The starting design is a 63-residue, three-helix minibinder set against a flavodoxin-like domain-containing protein from Nocardioidaceae. Every structure and outcome here is a computer prediction, untested by experiment.

Target: MRGVVVYESMFGNTEQVARAIAAGLADANAEAASVDVGHLVADDLVGCDLLVVGAPTHVFSLSRVRTREDAVRQGADPNRARTGVREWLGTLDTAFPHAHDRPPAAVFDTRAHQTRHLPGSASGRTGRVLRARGFSIVDRASFFVLDLKGPLAEGELDRARAWGRSLSDSAGADGAPPQDQRLR

Starting design: YEPSEDMKELIAEVREAYERGGLNKGMIREMIAFTDKYLSYVKDTEEAEDFKIFREFLRKLLQ

Modelled complex:
Amino acid sequence: MRGVVVYESMFGNTEQVARAIAAGLADANAEAASVDVGHLVADDLVGCDLLVVGAPTHVFSLSRVRTREDAVRQGADPNRARTGVREWLGTLDTAFPHAHDRPPAAVFDTRAHQTRHLPGSASGRTGRVLRARGFSIVDRASFFVLDLKGPLAEGELDRARAWGRSLSDSAGADGAPPQDQRLR
Amino acid sequence: YEPSEDMKELIAEVREAYERGGLNKGMIREMIAFTDKYLSYVKDTEEAEDFKIFREFLRKLLQ
């Protein structure tokens, strides 16, 4: 089983989570890769049996050009600002041209701890778009940062690795993926 | 000005949360504060118009 973690990260927090999730998939004996969405090429998705998509929550949703430009003004790498998960989701027919063959997917975000109970997240938006495009969503998670630039809250990388292990089990299920009622 | 499809979706998600009783006035005020912060640096853009509409929607939930 090959899991691919596609991520957007402006300050490195989502990247760290993505790498931890990939490590968790590898703990469960999956072939695993994590790929920055801005550097994603078609070969990265060849043989993908589980698609994991993650992005930071910017103002209740996936990032926008202006939120990424603001992150660059605050010190983020400009090369990370050109393409986000929002834009990449618009290209799914190219990346996965056969809708009936699309793998199961999981979604995650990073978001400020103080917003943990508020509606509106990058993972919620990602999940809705993927589901509308024929992906089954097997799980969803949020990972919390203490501030815009980080750090991640204590224990979040361990929790991300554990989540990655659990995703390998979910992708191996009998074809009835776990239900997440909030993504419906 | 018509809000974008993304903004229509966010408004619907927030409205659903409010109708389920999962969104109290303190949480709504927090969302307004985040929206105001974003608006402070995206003035005179199409994104600003979306978020002005979102802020007005949130304000109506407080009334």
């Amino acid at each position: 089983m090959r899991g691919v973690v596609v991520y957007e990260s402006m300050f490195g927090n989502t990247e760290q989570v993505a790498r931890a999730i990939a490590a968790g998939l590898a703990d469960a004996n999956a072939e695993a890769a994590s790929v920055d969405v801005g550097h994603l090429v078609a070969d990265d998705l060849v043989g993908c049996d589980l698609l994991v998509v993650g992005a930071p929550t910017h103002v209740f949703s996936l990032s926008r050009v202006r939120t990424r430009e603001d992150a660059v003004r605050q010190g983020a790498d400009p090369n990370r600002a050109r393409t986000g998960v929002r834009e990449w989701l618009g290209t799914l027919d190219t990346a996965f041209p056969h809708a009936h063959d699309r793998p199961p997917a999981a979604v995650f975000d990073t978001r400020a701890h103080q917003t943990r109970h508020l509606p509106g997240s990058a993972s919620g938006r990602t999940g809705r778009v993927l589901r509308a495009r024929g992906f089954s969503i097997v799980d969803r998670a949020s990972f919390f940062v203490l501030d815009l630039k980080g750090p991640l809250a204590e224990g979040e990388l361990d929790r991300a690795r554990a989540w990655g292990r659990s995703l390998s089990d979910s992708a191996g299920a009998d074809g009835a993926p776990p239900q997440d009622q909030r993504l419906r | 000005y018509e809000p974008s499809e993304d903004m229509k979706e966010l408004i619907a998600e927030v409205r659903e949360a409010y109708e389920r009783g999962g969104l109290n006035k303190g949480m709504i005020r927090e969302m307004i504060a985040f929206t105001d912060k974003y608006l402070s640096y995206v003035k005179d853009t199409e994104e600003a118009e979306d978020f002005k509409i979102f802020r007005e929607f949130l304000r109506k939930l407080l009334q």

The binder's L10, V14, L23, M27, M31, F34, F51 and F54 cover a hydrophobic patch formed by the target's V59, F60, L118 and P119. Around it, binder D6, E9, E13 and E47 form salt bridges with target arginines. Each mutant is made from, and compared with, the best design so far, called the reference.

## Position 35

Problem: Binder T35, in helix 2, only grazes target F60. What does T35W do?

Solution: The mutant is strongly disfavored by the calculation, and no reliable binding arrangement emerges. There is probably no room for tryptophan here.

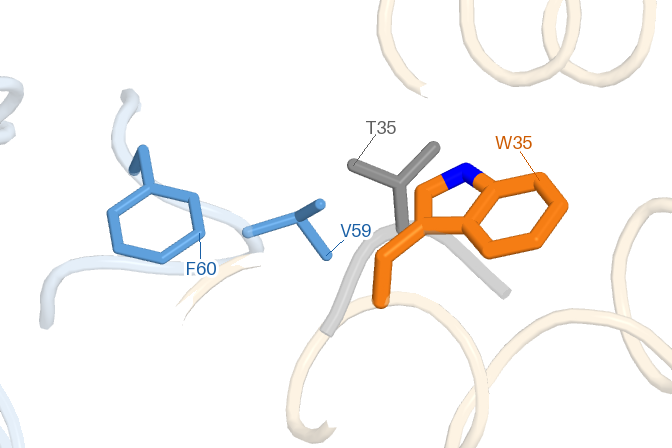
T35W near target V59 and F60, with the old side chain gray, the new one orange and target residues blue. Throughout, dashed lines are the polar contacts of just the one model drawn; the discussion ignores those that don't recur across predictions.

## Position 45

Problem: Binder T45 sits in a loop, with no lasting target contact. Does T45N matter?

Solution: Predicted affinity decreases. Asparagine makes no lasting contact either, so the contacts leave this unexplained.

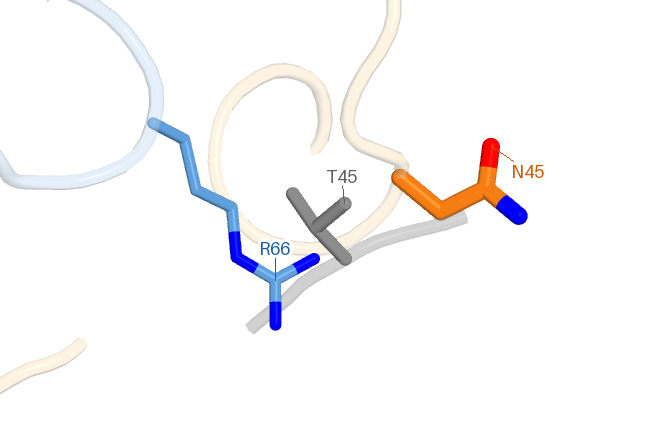
T45N near target R66.

## Position 37

Problem: Binder K37, in helix 2, has no regular partner on the target. How does K37R fare?

Solution: The modelled interface improves, and this mutant becomes the reference. R37 forms a salt bridge with target D70, while binder Y41 gains contact with target R66. Arginine's longer reach and broad charged group probably suit the aspartate better.

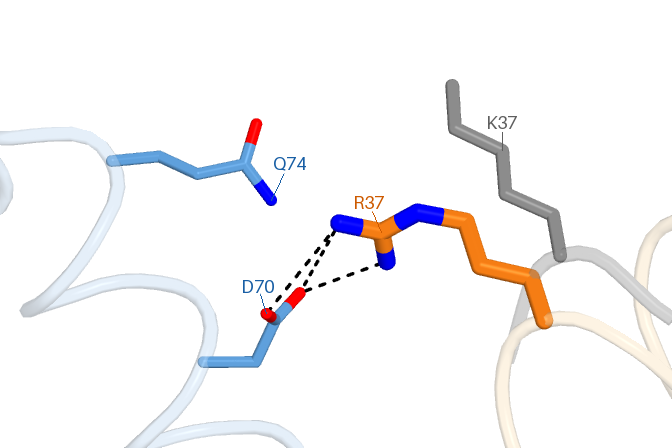
K37R with target D70 and Q74.

## Position 13

Problem: Binder E13, in helix 1, touches target P119, hydrogen-bonds to the G120 backbone and pairs with R128. What follows from E13W?

Solution: Predicted affinity decreases sharply. W13 lies against the same residues without the polar bonds. The binder shifts, and its L10 leaves target F60. Bulk seems a poor replacement for negative charge here.

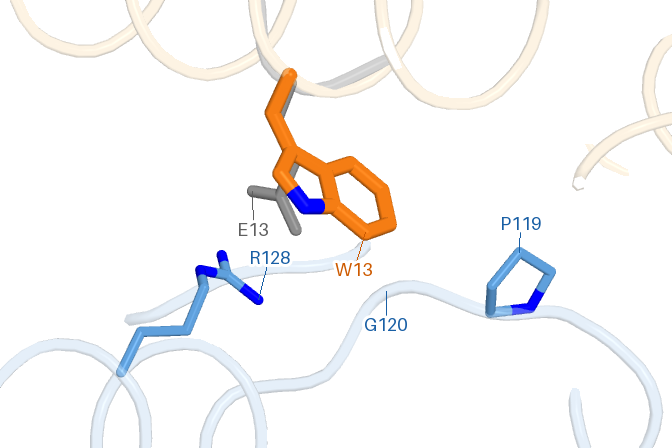
E13W with target P119, G120 and R128, the old binder overlaid on the new pose.

## Positions 13 and 41

Problem: Binder E13 meets target P119, G120 and R128, while binder Y41, in helix 2, rests against target R66 and D70. What about E13S/Y41Q?

Solution: The modelled interface deteriorates greatly. S13 hardly reaches target R128, Q41 has no stable contact, and the binder moves, breaking its R37 salt bridge. Losing the charge, the ring or both could be responsible.

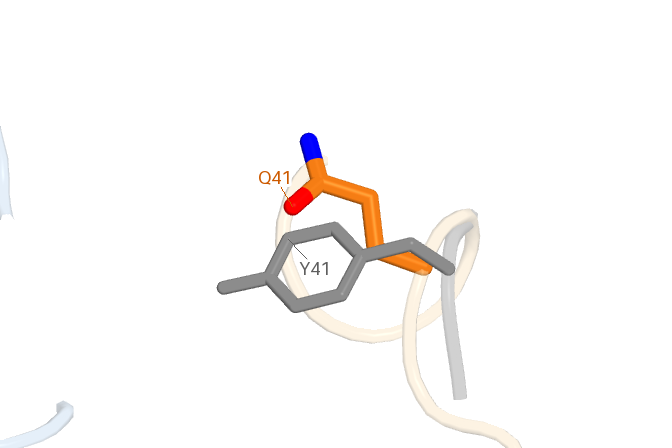
Y41Q, the old binder overlaid on the new pose, with no target residue near enough to draw.

## Position 30

Problem: Binder E30, in helix 2, lies against target L118. What is the effect of E30L?

Solution: Predicted affinity increases, and E30L joins K37R in the reference. L30 touches the same target leucine, so the likely gain is a hydrophobic partner for it in place of a charge.

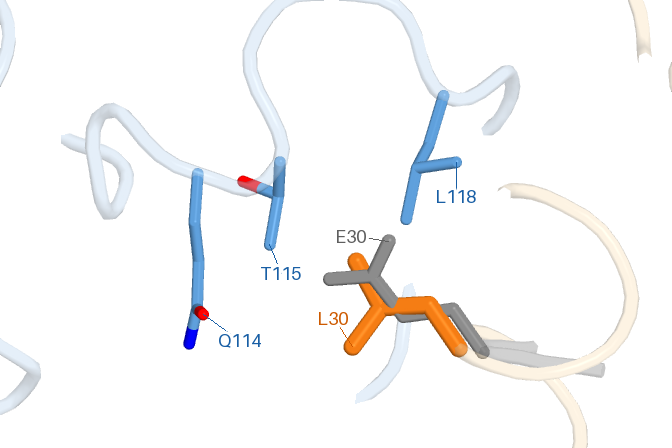
E30L with target Q114, T115 and L118.

## Position 41

Problem: Binder Y41 contacts target R66 and D70. What happens when Y41F removes its hydroxyl?

Solution: The calculation shows no clear preference, so the reference stays. F41 keeps contact with target D70 but not R66. The hydroxyl appears dispensable.

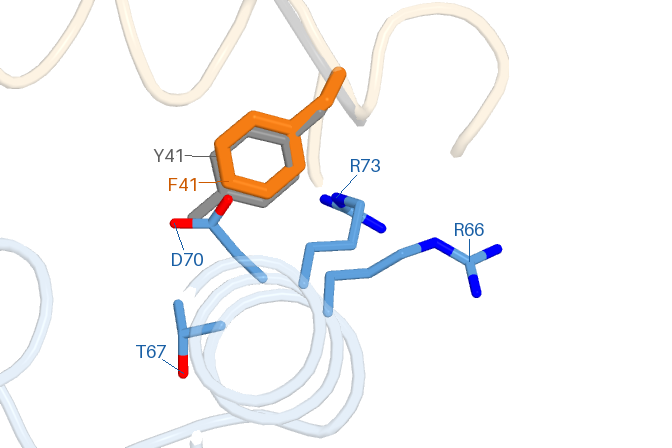
Y41F with target R66, T67, D70 and R73.

## Position 10

Problem: Binder L10, in helix 1, leans on target F60. How does the larger side chain of L10F fare?

Solution: Predicted affinity is about the same. F10 additionally reaches target P119 and G120, but salt bridges from binder D6 to target R86 and binder E9 to target R125 disappear. Gains and losses may cancel.

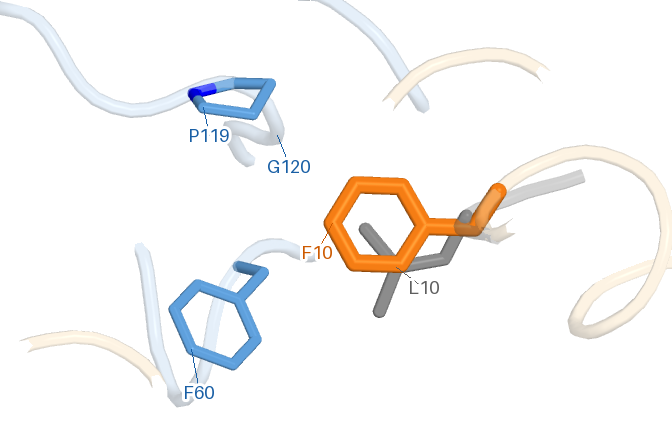
L10F with target F60, P119 and G120.

## Positions 38 and 47

Problem: Binder Y38, in helix 2, touches target V59 and T67, and binder E47, in helix 3, pairs with target R64. What does Y38F/E47N do?

Solution: The calculation strongly disfavors it. F38 keeps the tyrosine's contacts, while N47 touches target R66 instead of R64. Binder D50 takes over the R64 salt bridge, but binder R37 loses target D70. The missing charge at 47 is a plausible cause, though this pair cannot isolate it.

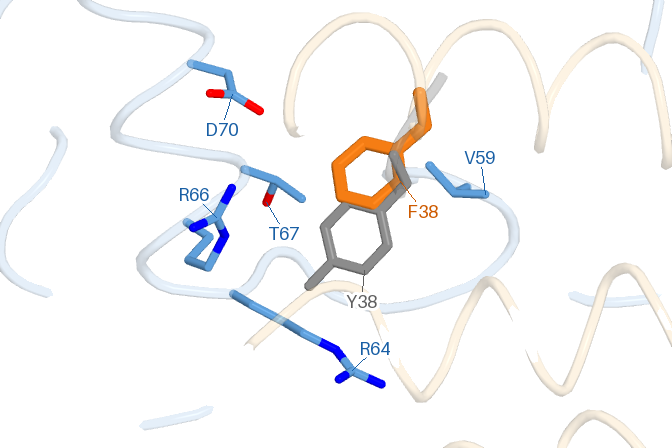
Y38F with target V59, R64, R66, T67 and D70.

## Positions 47 and 51

Problem: Binder E47 pairs with target R64, and its helix 3 neighbor F51 touches target V59. What comes of E47W/F51L?

Solution: There is a large decrease in predicted affinity. W47 spreads over target V59, R64 and T67 without a salt bridge, L51 still meets V59, and binder R37 switches from target D70 to D147. Charge loss is again a suspect, but the smaller residue at 51 may contribute.

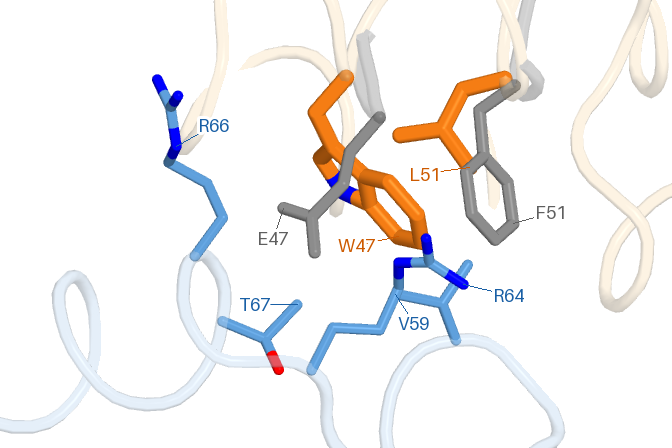
E47W/F51L with target V59, R64, R66 and T67, the old binder overlaid on the new pose.

## Position 9

Problem: Binder E9, in helix 1, forms salt bridges with target R125 and R128. What does neutralizing it with E9Q do?

Solution: The modelled interface is essentially as good as before. Q9 merely touches target R128. The lost bridges seem to add little, perhaps because binder D6 and E13 lie near the same arginines.

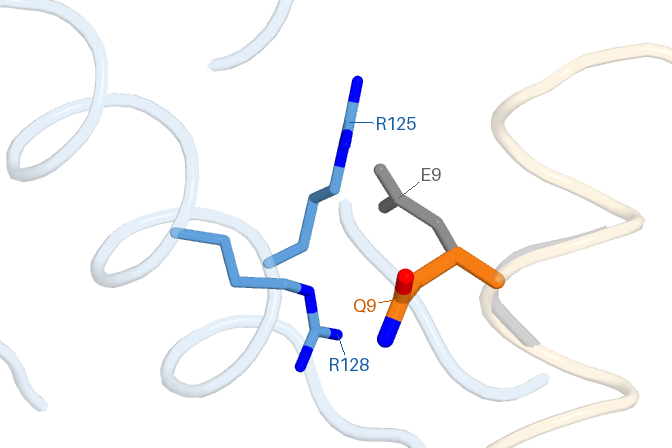
E9Q with target R125 and R128.

## Position 34

Problem: Binder F34, in helix 2, sits against target F60 and T115. How is F34T received?

Solution: Predicted affinity hardly changes. T34 touches target V59 and F60, suggesting that a small side chain can also serve this part of the patch.

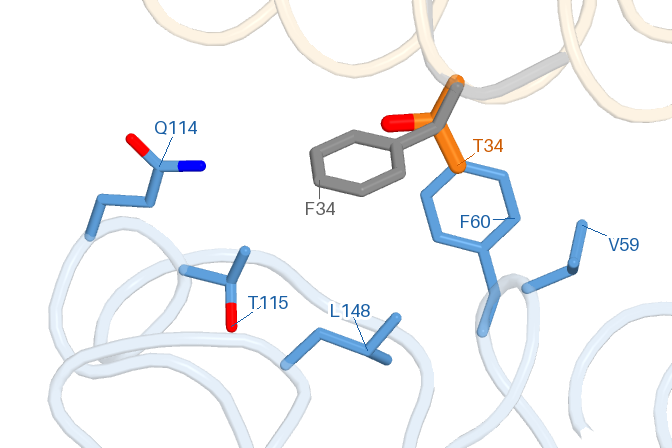
F34T with target V59, F60, Q114, T115 and L148.

## Positions 6 and 38

Problem: Binder D6, in helix 1, pairs with target R86 and R125, and binder Y38 touches target V59 and T67. What about D6E/Y38F?

Solution: This mutant is favored by the calculation, and both substitutions enter the reference. E6 keeps the aspartate's salt bridges, adds one with target R64 and hydrogen-bonds to target S61. F38 gains contact with R64, while binder E9 lets go of target R128. Glutamate's extra reach may help, but neither substitution is tested alone.

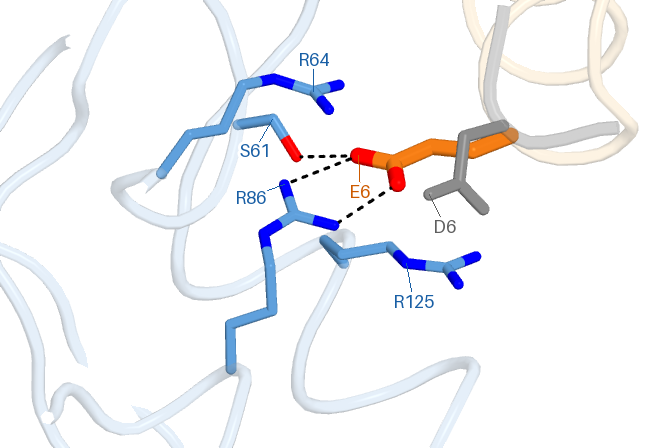
D6E with target S61, R64, R86 and R125.

## Position 13 again

Problem: In this reference, binder E13 touches target P119 and hydrogen-bonds to the G120 backbone. What does shortening it with E13D do?

Solution: Predicted affinity holds roughly steady. D13 trades those contacts for a salt bridge with target R128, which binder E9 also regains. Given the tryptophan and serine mutants, negative charge probably matters more here than the backbone bond.

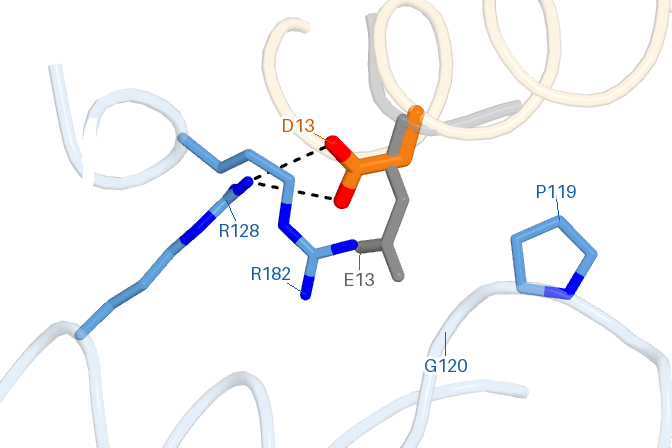
E13D with target P119, G120, R128 and R182.

## Position 47

Problem: Binder E47 still pairs with target R64. What does E47L do on its own?

Solution: The modelled interface deteriorates. L47 touches target R64 and R66 but cannot form a salt bridge. The binder shifts, and its E6 loses the polar bonds to target S61, R64 and R86. As both double mutants at 47 suggested, this acid may help hold the binder in position.

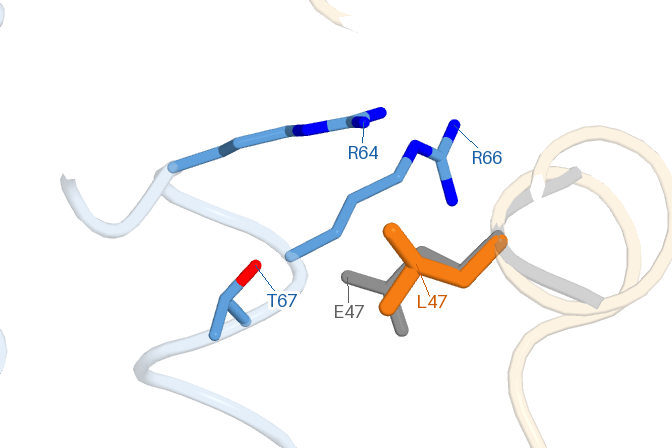
E47L with target R64, R66 and T67, the old binder overlaid on the new pose.

## Positions 27 and 33

Problem: In helix 2, binder M27 touches target H117 and L118, while binder A33 has no consistent contact. How does M27A/A33K compare?

Solution: The calculation rates it about level with the reference. A27 just brushes target L118, and K33 finds no stable partner. The methionine seems expendable, unless the substitutions offset each other.

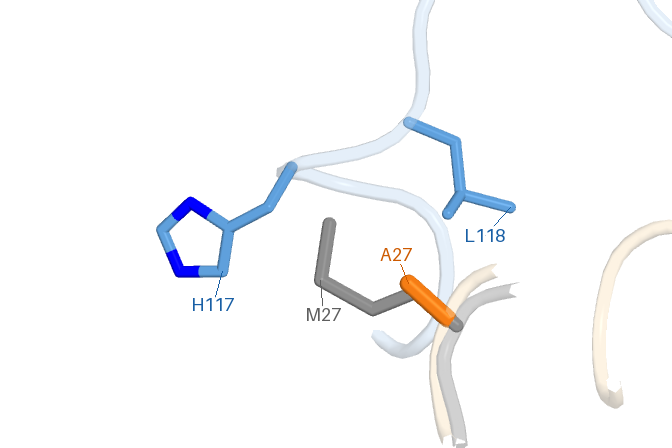
M27A with target H117 and L118.

## Position 27

Problem: What if binder M27, lying against target H117 and L118, turns polar through M27Q?

Solution: Predicted affinity is much as before. Q27 retains only the contact with L118, again suggesting that methionine contributes little.

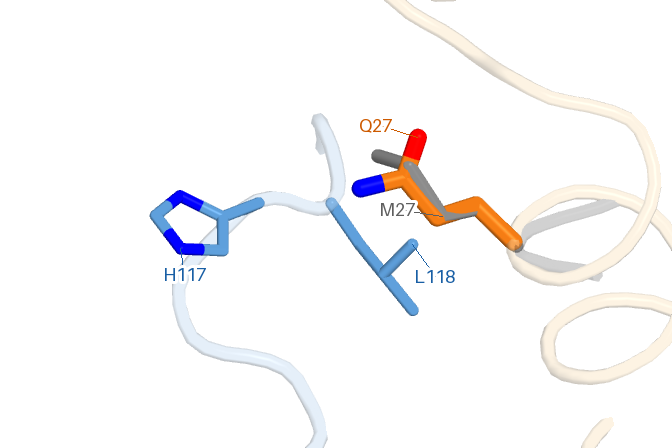
M27Q with target H117 and L118.

## Positions 24 and 27

Problem: Binder N24, in a loop, has no lasting target contact, while M27 meets target H117 and L118. What does N24S/M27Q do?

Solution: The modelled interface neither improves nor deteriorates appreciably. S24 stays unengaged, Q27 touches target L118, and binder E9 regains target R128. Since M27Q alone is neutral, N24S apparently adds little.

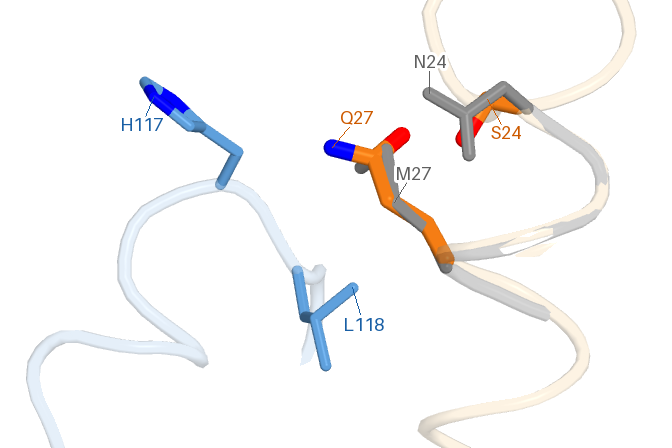
M27Q in the N24S/M27Q mutant, with target H117 and L118.

## What this target wants

The best design is D6E/E30L/K37R/Y38F. Its interface is predicted with confidence, and the calculation favors it greatly over the start.

Final design: YEPSEEMKELIAEVREAYERGGLNKGMIRLMIAFTDRFLSYVKDTEEAEDFKIFREFLRKLLQ

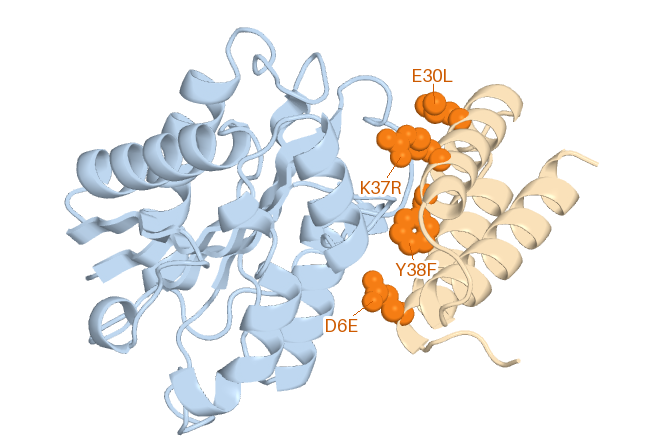
The final complex, target pale blue and binder pale orange, with side chains that differ from the start as orange spheres.

The predictions favor hydrophobic cover for target V59, F60, L118 and P119, including leucine at binder position 30. Binder L10, V14, L23, M31, F51 and F54 also line this patch, although most are never varied. Around it, they favor complementary charges: arginine at 37 for target D70, glutamate at 47 for target R64, and either acid at 13 near target G120 and R128. Glutamate at 6, among the target's arginines, is favored together with phenylalanine at 38. Either tyrosine or phenylalanine serves at 41, and binder positions 9, 10, 27 and 34 tolerate the substitutions tried.

The calculations argue against tryptophan at binder position 35, asparagine at 45, and replacing the acid at 13 or 47 with an uncharged side chain, even one that touches more of the target.